# Nanobody substitutions at a DUF1540 loop surface

A lone aspartate sits among polar and hydrophobic neighbours in the loops that form this site on the DUF1540 domain-containing protein of Mobiluncus. The binder is a nanobody, whose three variable loops are called CDR1, CDR2 and CDR3. All structures and binding outcomes here come from computation, and none from measurement.

Target, possibly one domain of the protein: MSTQPVVSDCAVSDCSYNHDGCQATAMTMGTKGCSTFIALPEVGGLGKQAAVGACQKSDCSFNEHLECQASAVKVGGKTGECLTYHQAA

Starting nanobody: QLQLVESGGGLVQAGGSMRLSCAASGTSVIIFMGWHRQAPGKQRELVARISIRRTYYDDSVKGRFTISRDNTKNTVYLQMNSLKVEDTAVYYCAASTNPYHYPYYGEWDYWGQGTQVTVSS

Co-folded model of the target and the binder:
Amino acid sequence: MSTQPVVSDCAVSDCSYNHDGCQATAMTMGTKGCSTFIALPEVGGLGKQAAVGACQKSDCSFNEHLECQASAVKVGGKTGECLTYHQAA
Amino acid sequence: QLQLVESGGGLVQAGGSMRLSCAASGTSVIIFMGWHRQAPGKQRELVARISIRRTYYDDSVKGRFTISRDNTKNTVYLQMNSLKVEDTAVYYCAASTNPYHYPYYGEWDYWGQGTQVTVSS
């Protein structure tokens, strides 16, 4: 667990976990974008920078065993897309 | 269940102003609401959106249109100023009650019937 990247930025401002950055304990990057997203009036998270818990983008060059090996992950604001994604050759 | 009823549309001269209203009734919790428009021969496009946390405006209306919400009446308004002939369209109110839907790309669960806005030169 000590090698999981953090979410260094998340542009999805409506997400309940995103208040000065993603504060979920861990997020899952689904095939279509962050699948941990939720838009409730509640404030989510425990005040710590989120880790990438799992990654379903199996064609990403940083993906090993469905775990992200990048140094950090940036999440885009439209679909929760992974801006760090790089398609493997 | 949620029902959306638009009102306030009609004919207006270019440069004029108009206010659209969208009243929501039902038992569902509304996560975000917005206004879309569809001009003849074009695809429906998002004009403005409001949620608890944010507002959004299409670049073509930014600075001229203002979306607001009256939570006590469960009603959303679109104040349209400096209207142009290009703003002529059927305007639809829409809402999402699904907190898992991303608000930027139109995952809208409920739609109103539409109200015609015609801007004459």
């Amino acid at each position: 667990m000590s090698t999981q990247p953090v979410v260094s930025d998340c542009a999805v401002s409506d997400c309940s976990y995103n208040h000065d950055g993603c504060q979920a304990t861990a997020m899952t990057m689904g095939t279509k974008g962050c699948s941990t997203f939720i838009a409730l009036p509640e404030v989510g998270g425990l005040g710590k920078q989120a880790a990438v818990g799992a990654c379903q983008k199996s064609d990403c060059s940083f993906n090993e065993h469905l775990e992200c090996q990048a140094s950090a992950v940036k999440v885009g604001g439209k679909t929760g897309e992974c801006l760090t994604y790089h398609q493997a050759a | 269940q949620l029902q959306l009823v638009e009102s306030g549309g009609g004919l207006v001269q270019a440069g004029g102003s108009m206010r659209l209203s969208c009243a929501a009734s039902g038992t569902s919790v509304i996560i975000f609401m917005g206004w879309h428009r569809q001009a003849p021969g074009k695809q429906r496009e998002l004009v403005a959106r409001i949620s608890i946390r944010r507002t959004y405006y299409d670049d073509s209306v930014k600075g001229r249109f203002t979306i607001s919400r009256d939570n006590t009446k469960n009603t959303v308004y679109l104040q349209m100023n400096s209207l142009k002939v290009e703003d002529t369209a059927v305007y639809y109110c829409a809402a999402s009650t699904n907190p898992y839907h991303y608000p930027y790309y139109g995952e809208w669960d409920y739609w109103g019937q539409g109200t015609q806005v015609t801007v004459s030169s």

Residues are numbered sequentially along each chain, not by an antibody scheme. Each variant is made from and compared with the reference, the best design so far.

## Variant 1

Problem: What does I52V do in the nanobody's CDR2?

Solution: I52V is predicted to be harmless but brings no gain, so the start remains the reference. Neither design has a reliable modelled placement on the target, leaving no contacts to compare.

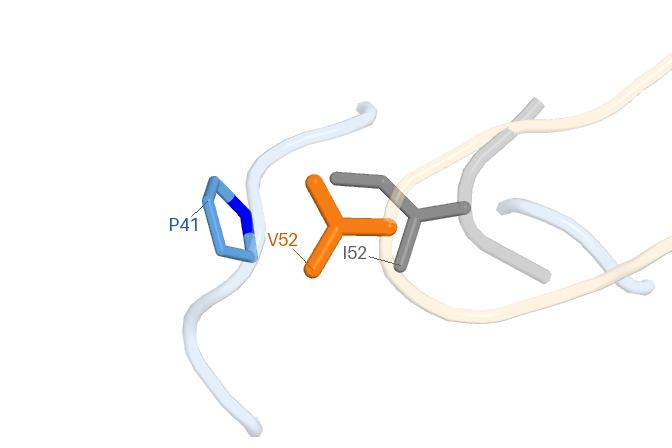
I52V is shown near target Pro41, with the old side chain gray, the new one orange and the target blue. Each close-up shows one of several predicted models, with close polar atoms joined by dashes; the text follows the consensus of the predictions, so the two can differ.

## Variant 2

Problem: How does the larger ring of Y102W fare in CDR3?

Solution: Y102W is inferior by the score and is dropped. The complex is uncertain with either ring, so contacts cannot explain the decline.

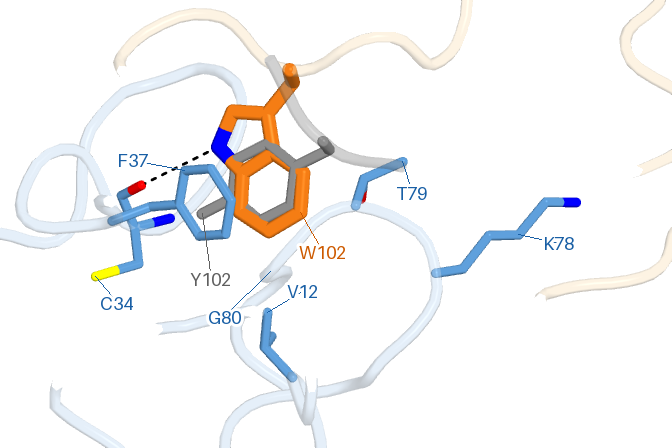
Y102W is shown with target Val12, Cys34, Phe37 and Thr79.

## Variant 3

Problem: What follows from I52F in CDR2?

Solution: I52F is predicted to be helpful and gives the new reference. The nanobody now takes a credible position, with its Phe52 against target Leu40 and Pro41. An aromatic ring probably covers this hydrophobic pair better than isoleucine or valine can.

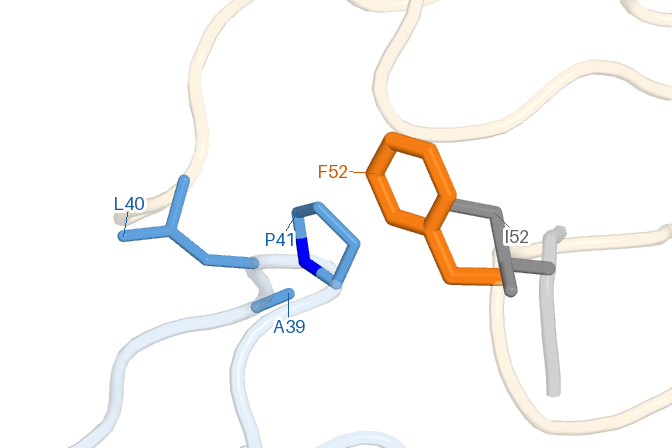
I52F is shown with target Ala39, Leu40 and Pro41.

## Variant 4

Problem: How does CDR3 respond to P103H?

Solution: P103H is expected to reduce affinity, so proline stays. Binder Pro103 rests against target Asp14 and Phe37, whereas histidine leaves no dependable complex. The compact proline may help shape the loop.

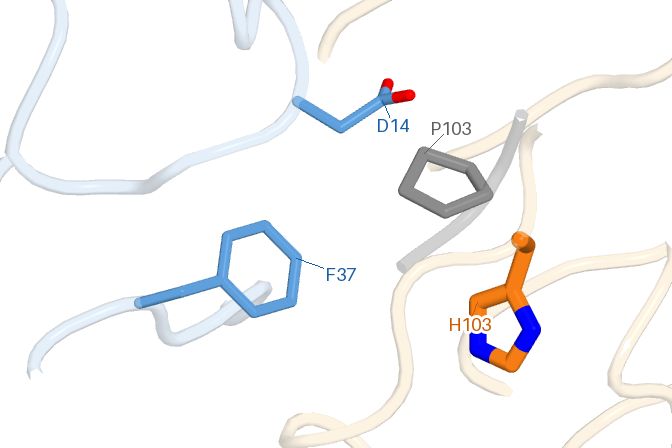
P103H is shown with target Asp14 and Phe37.

## Variant 5

Problem: What does P99W do, earlier in CDR3?

Solution: P99W is predicted to be very harmful and is rejected. Binder Pro99 forms a backbone-to-backbone hydrogen bond with target Ala39 and lies against Leu40. With tryptophan the placement becomes uncertain, perhaps through added bulk or the loss of proline's rigidity.

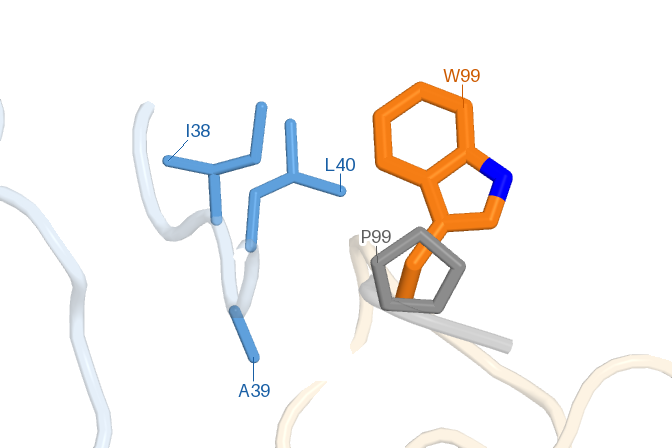
P99W is shown with target Ile38, Ala39 and Leu40.

## Variant 6

Problem: What happens when R53K/R54S replaces two CDR2 arginines?

Solution: R53K/R54S is expected to enhance affinity, and both substitutions are kept. Binder Arg53 only brushes the target around Asp14, His19 and Leu40, while Lys53 hydrogen-bonds to the backbone of target Cys15 and Asn18. Binder Arg54 lies against target Ser13 and Asp14, while Ser54 hydrogen-bonds to that aspartate. Directed polar bonds plausibly suit these loops, though neither substitution can be credited alone.

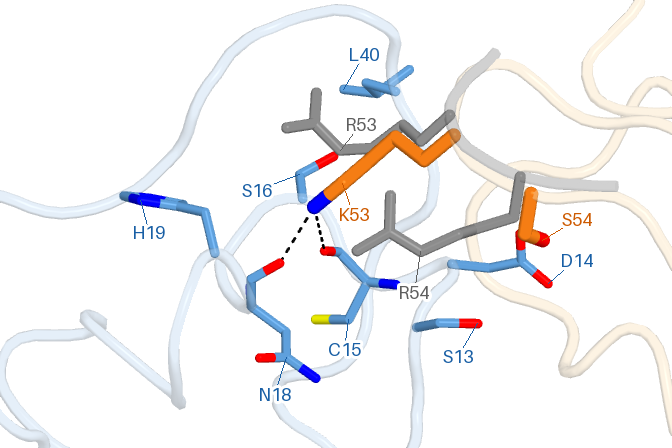
R53K/R54S is shown with target Ser13, Asp14, Cys15 and Asn18.

## Variant 7

Problem: How does P99Y fare in CDR3?

Solution: By the score P99Y is inferior, and the reference stands. Binder Tyr99 keeps proline's contacts with target Ala39 and Leu40 and also reaches Ile38, but binder Tyr100 loses its own contact with Ile38. The new packing seems to come at a neighbour's expense.

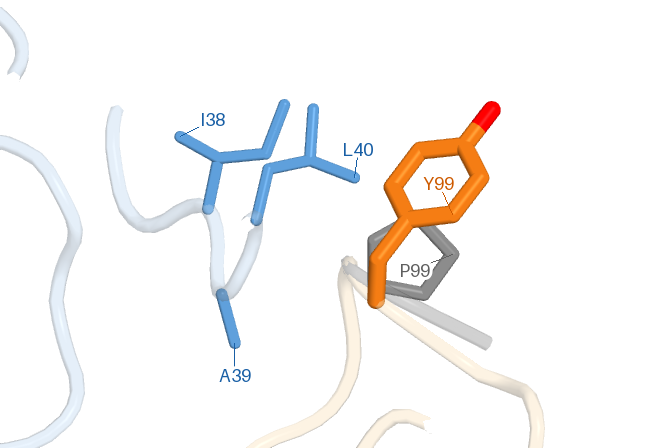
P99Y is shown with target Ile38, Ala39 and Leu40.

## Variant 8

Problem: What comes of the positive charge that H101K puts in CDR3?

Solution: H101K is superior by the score and joins the reference. Histidine and lysine both merely graze target Phe37, so the contacts leave the gain unexplained.

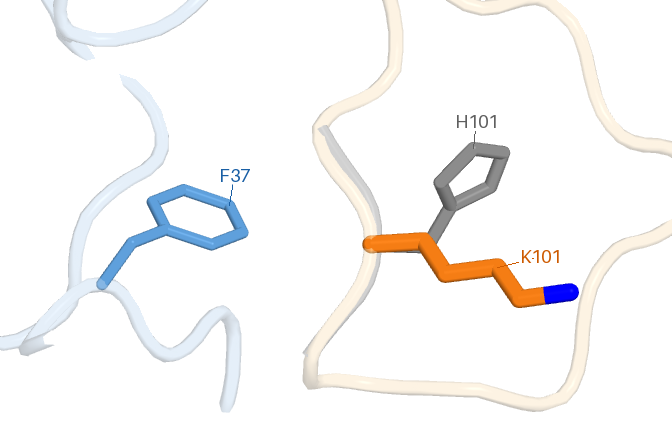
H101K is shown with target Phe37.

## Variant 9

Problem: What does the hydrophobic substitution K53L do in CDR2?

Solution: K53L is expected to reduce affinity sharply, so lysine stays. Leucine cannot make lysine's hydrogen bonds to the backbone of target Cys15 and Asn18, and only skims Ser13, Asp14 and Cys15. Binder Phe32 gains contact with target Ala39, apparently too little to offset the missing amine.

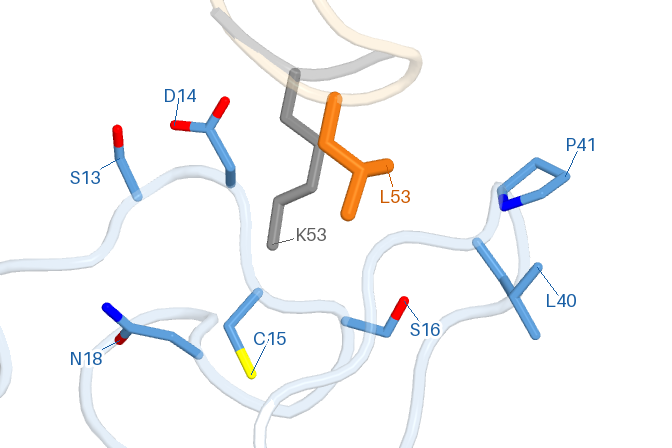
K53L is shown with target Ser13, Asp14, Cys15 and Asn18.

## Variant 10

Problem: How does the small polar side chain of P99T fare in CDR3?

Solution: P99T is far inferior by the score and is discarded. Threonine retains both the backbone bond to target Ala39 and the contact with Leu40, so contacts do not explain the loss. Proline's restraint on the loop may be what matters.

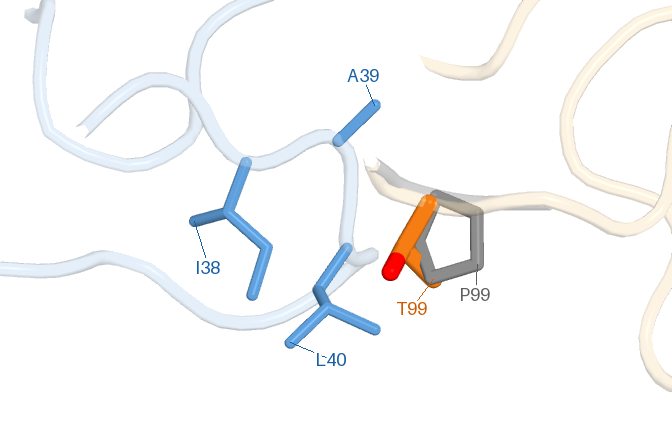
P99T is shown with target Ile38, Ala39 and Leu40.

## Variant 11

Problem: What results from S54Y/Y100V, spanning CDR2 and CDR3?

Solution: S54Y/Y100V is predicted to be very harmful, and neither substitution is kept. Binder Tyr54 lies against target Ser13 and Asp14 without serine's hydrogen bond. Binder Val100 still meets target Ile38, as tyrosine does, but binder Tyr104 loses target Thr79. Either substitution, or both, could be responsible.

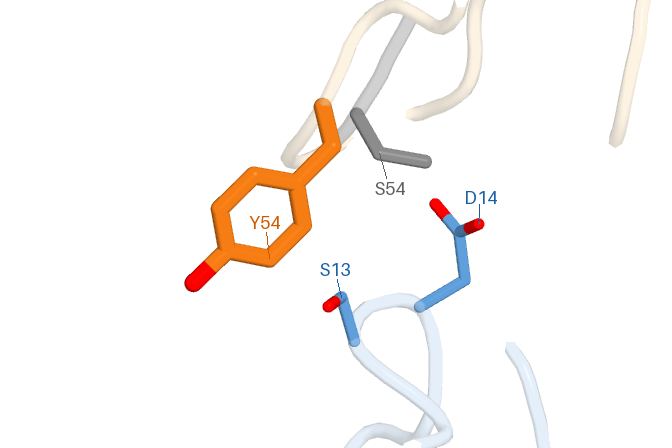
S54Y is shown with target Ser13 and Asp14.

## Variant 12

Problem: What does Y100L do on its own in CDR3?

Solution: Y100L is expected to reduce affinity and is set aside. Both side chains contact target Ile38, so no lost partner accounts for the result. Tyrosine's broad ring may cover the isoleucine more fully.

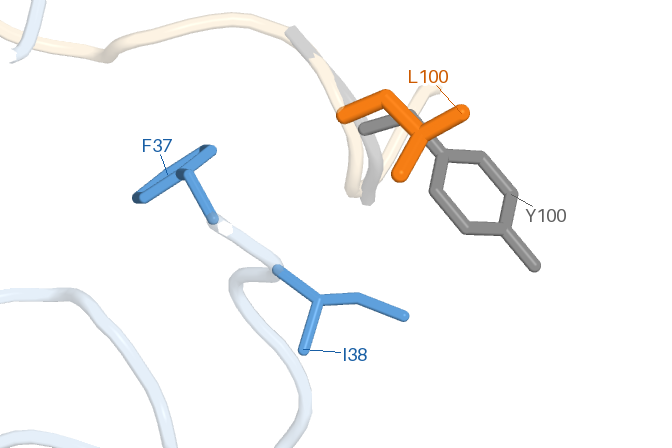
Y100L is shown with target Phe37 and Ile38.

## Variant 13

Problem: How does CDR2 respond to S51Y?

Solution: By the score S51Y is far inferior, so serine remains. Binder Ser51 hydrogen-bonds to target Asp14, while the tyrosine variant has no trustworthy placement. Both residues carry a hydroxyl, but tyrosine's ring probably does not fit here.

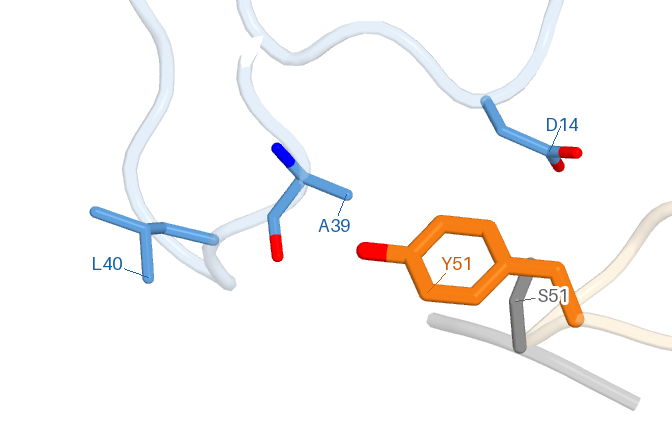
S51Y is shown with target Asp14, Ala39 and Leu40.

## Variant 14

Problem: What follows from S54G/Y105L, in CDR2 and CDR3?

Solution: S54G/Y105L is expected to reduce affinity greatly and is not adopted. Glycine lacks the hydroxyl that bonds to target Asp14, and Leu105 has no lasting contact where binder Tyr105 meets target Thr79.

Elsewhere, binder Phe32 gains target Asp14 and Phe37, and binder Arg49 bonds to the backbone of target Gly77. However, binder Ile31, Tyr102 and Pro103 lose target Ala39, Cys34 and Asp14, respectively. This suggests a shifted interface, for which neither substitution can be singled out.

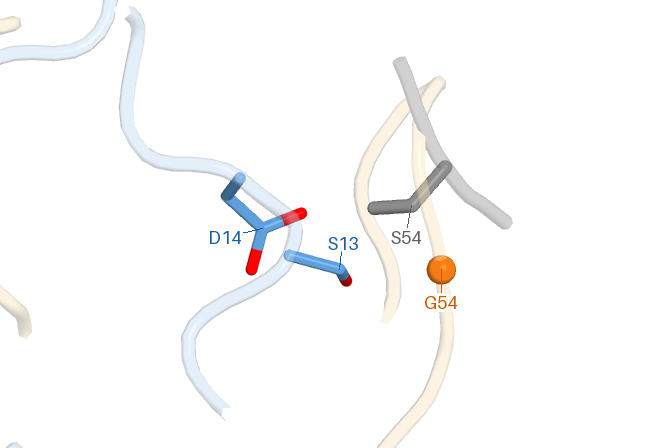
S54G is shown with target Ser13 and Asp14.

## Variant 15

Problem: How does the branched side chain of Y102I fare in CDR3?

Solution: Y102I is predicted to be harmful, so tyrosine stays. Binder Tyr102 nestles against target Val12, Phe37, Thr79 and Gly80 and hydrogen-bonds to the Cys34 backbone. Isoleucine loses Gly80 and that bond, while binder Pro103 and Tyr105 part from target Asp14 and Thr79, respectively. A new contact between binder Phe32 and target Asp14 seems unable to compensate.

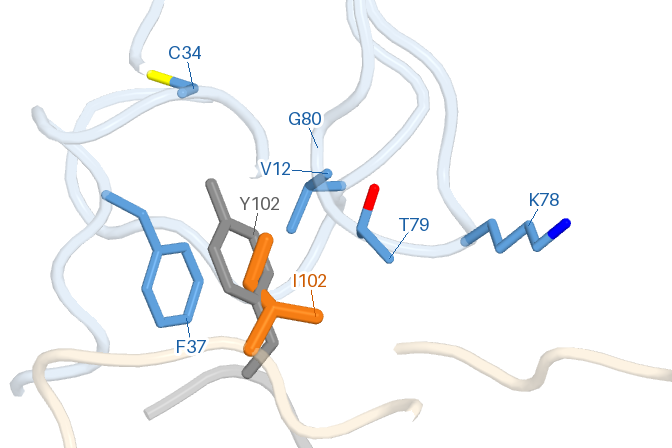
Y102I is shown with target Val12, Cys34, Phe37, Thr79 and Gly80.

## Variant 16

Problem: What does P99I do in CDR3?

Solution: P99I is predicted to be strongly harmful and is dropped. Isoleucine keeps proline's contacts with target Ala39 and Leu40 and adds Ile38, and binder Lys53 gains target Asp14. The added contacts do not explain the decline, which again suggests a role for proline's backbone shape.

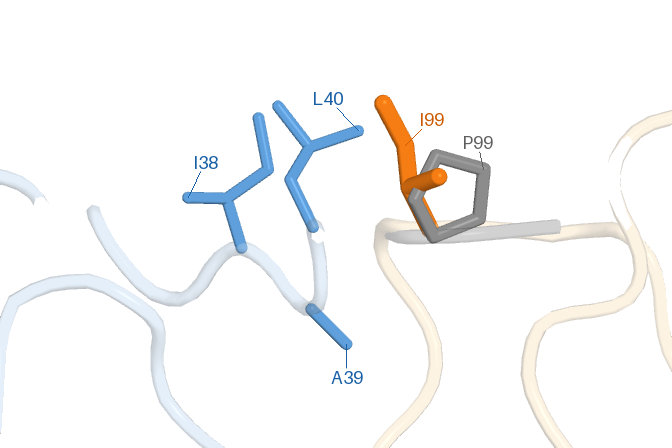
P99I is shown with target Ile38, Ala39 and Leu40.

## Variant 17

Problem: How does the flexible side chain of Y102M fare in CDR3?

Solution: Y102M is far inferior by the score, leaving the reference unchanged. Methionine keeps tyrosine's packing partners but lacks the bond to target Cys34. Binder Phe32 gains target Asp14 and Phe37, while binder Pro103 and Tyr105 lose the same contacts as with Y102I. Hydrophobic packing alone appears insufficient here.

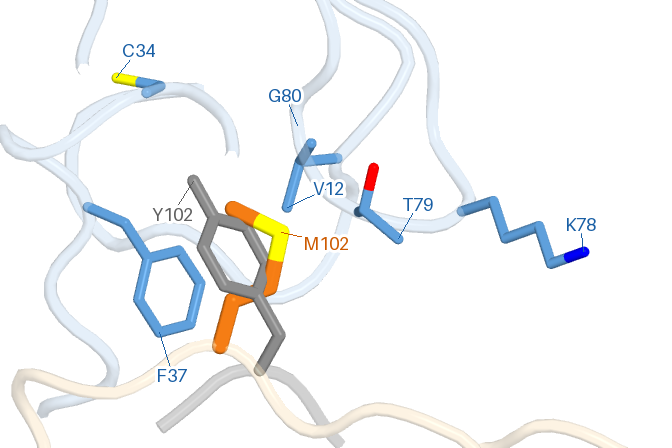
Y102M is shown with target Val12, Cys34, Phe37, Thr79 and Gly80.

## Variant 18

Problem: What comes of I31P in CDR1?

Solution: I31P is expected to enhance affinity and is carried forward. Binder Ile31 rests on target Ala39, which proline only grazes. However, binder Phe32 now meets target Asp14 and Ala39, and binder Ser54 adds a hydrogen bond to target Ser13, although binder Pro103 loses Asp14. Proline may act indirectly, by repositioning nearby residues.

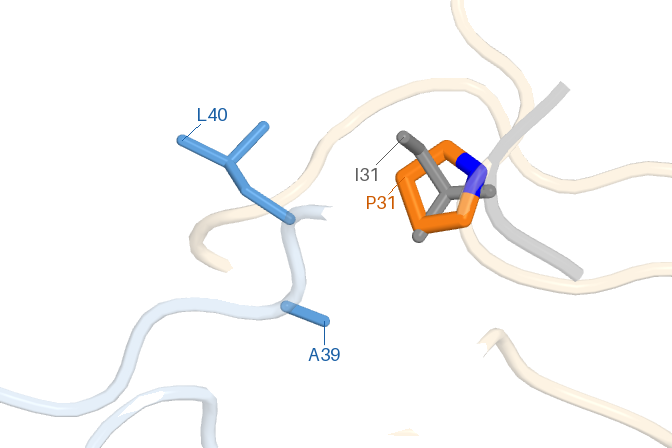
I31P is shown with target Ala39 and Leu40.

## The resulting design

The best design overall carries I31P/I52F/R53K/R54S/H101K. It is far superior to the start by the score, and its interface is predicted with moderate confidence.

Final nanobody: QLQLVESGGGLVQAGGSMRLSCAASGTSVIPFMGWHRQAPGKQRELVARISFKSTYYDDSVKGRFTISRDNTKNTVYLQMNSLKVEDTAVYYCAASTNPYKYPYYGEWDYWGQGTQVTVSS

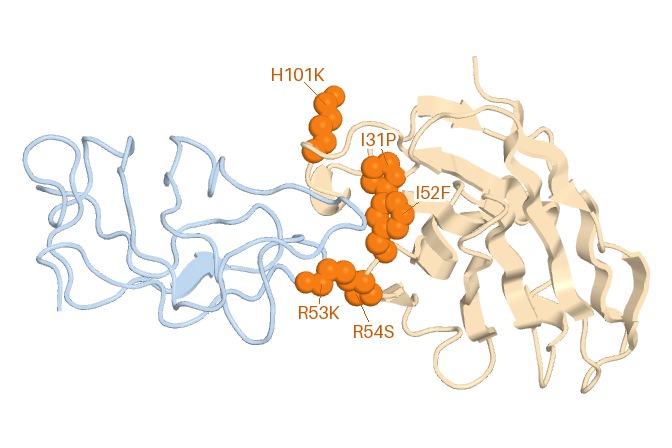
The whole complex shows the target in pale blue and the binder in pale orange, with side chains that differ from the start as orange spheres.

## What this target wants from a binder

Around target Asp14, the predictions favor small hydroxyl side chains at binder positions 51 and 54, with Lys53 reaching the backbone of target Cys15 and Asn18. They favor aromatic rings for packing: binder Phe52 on target Leu40 and Pro41, binder Phe32 on target Asp14 and Ala39, and binder Tyr100 on target Ile38. Binder Tyr102 combines packing around target Phe37 with a bond to the Cys34 backbone, while binder Tyr104 and Tyr105 cover target Thr79.

The predictions also favor proline at binder positions 31, 99 and 103, probably for loop shape, and lysine at 101 for no evident structural reason. They argue against bulk at 51, a hydrophobic replacement for Lys53, non-aromatic residues at 100 or 102, and replacing Pro99, even with a residue that keeps its contacts.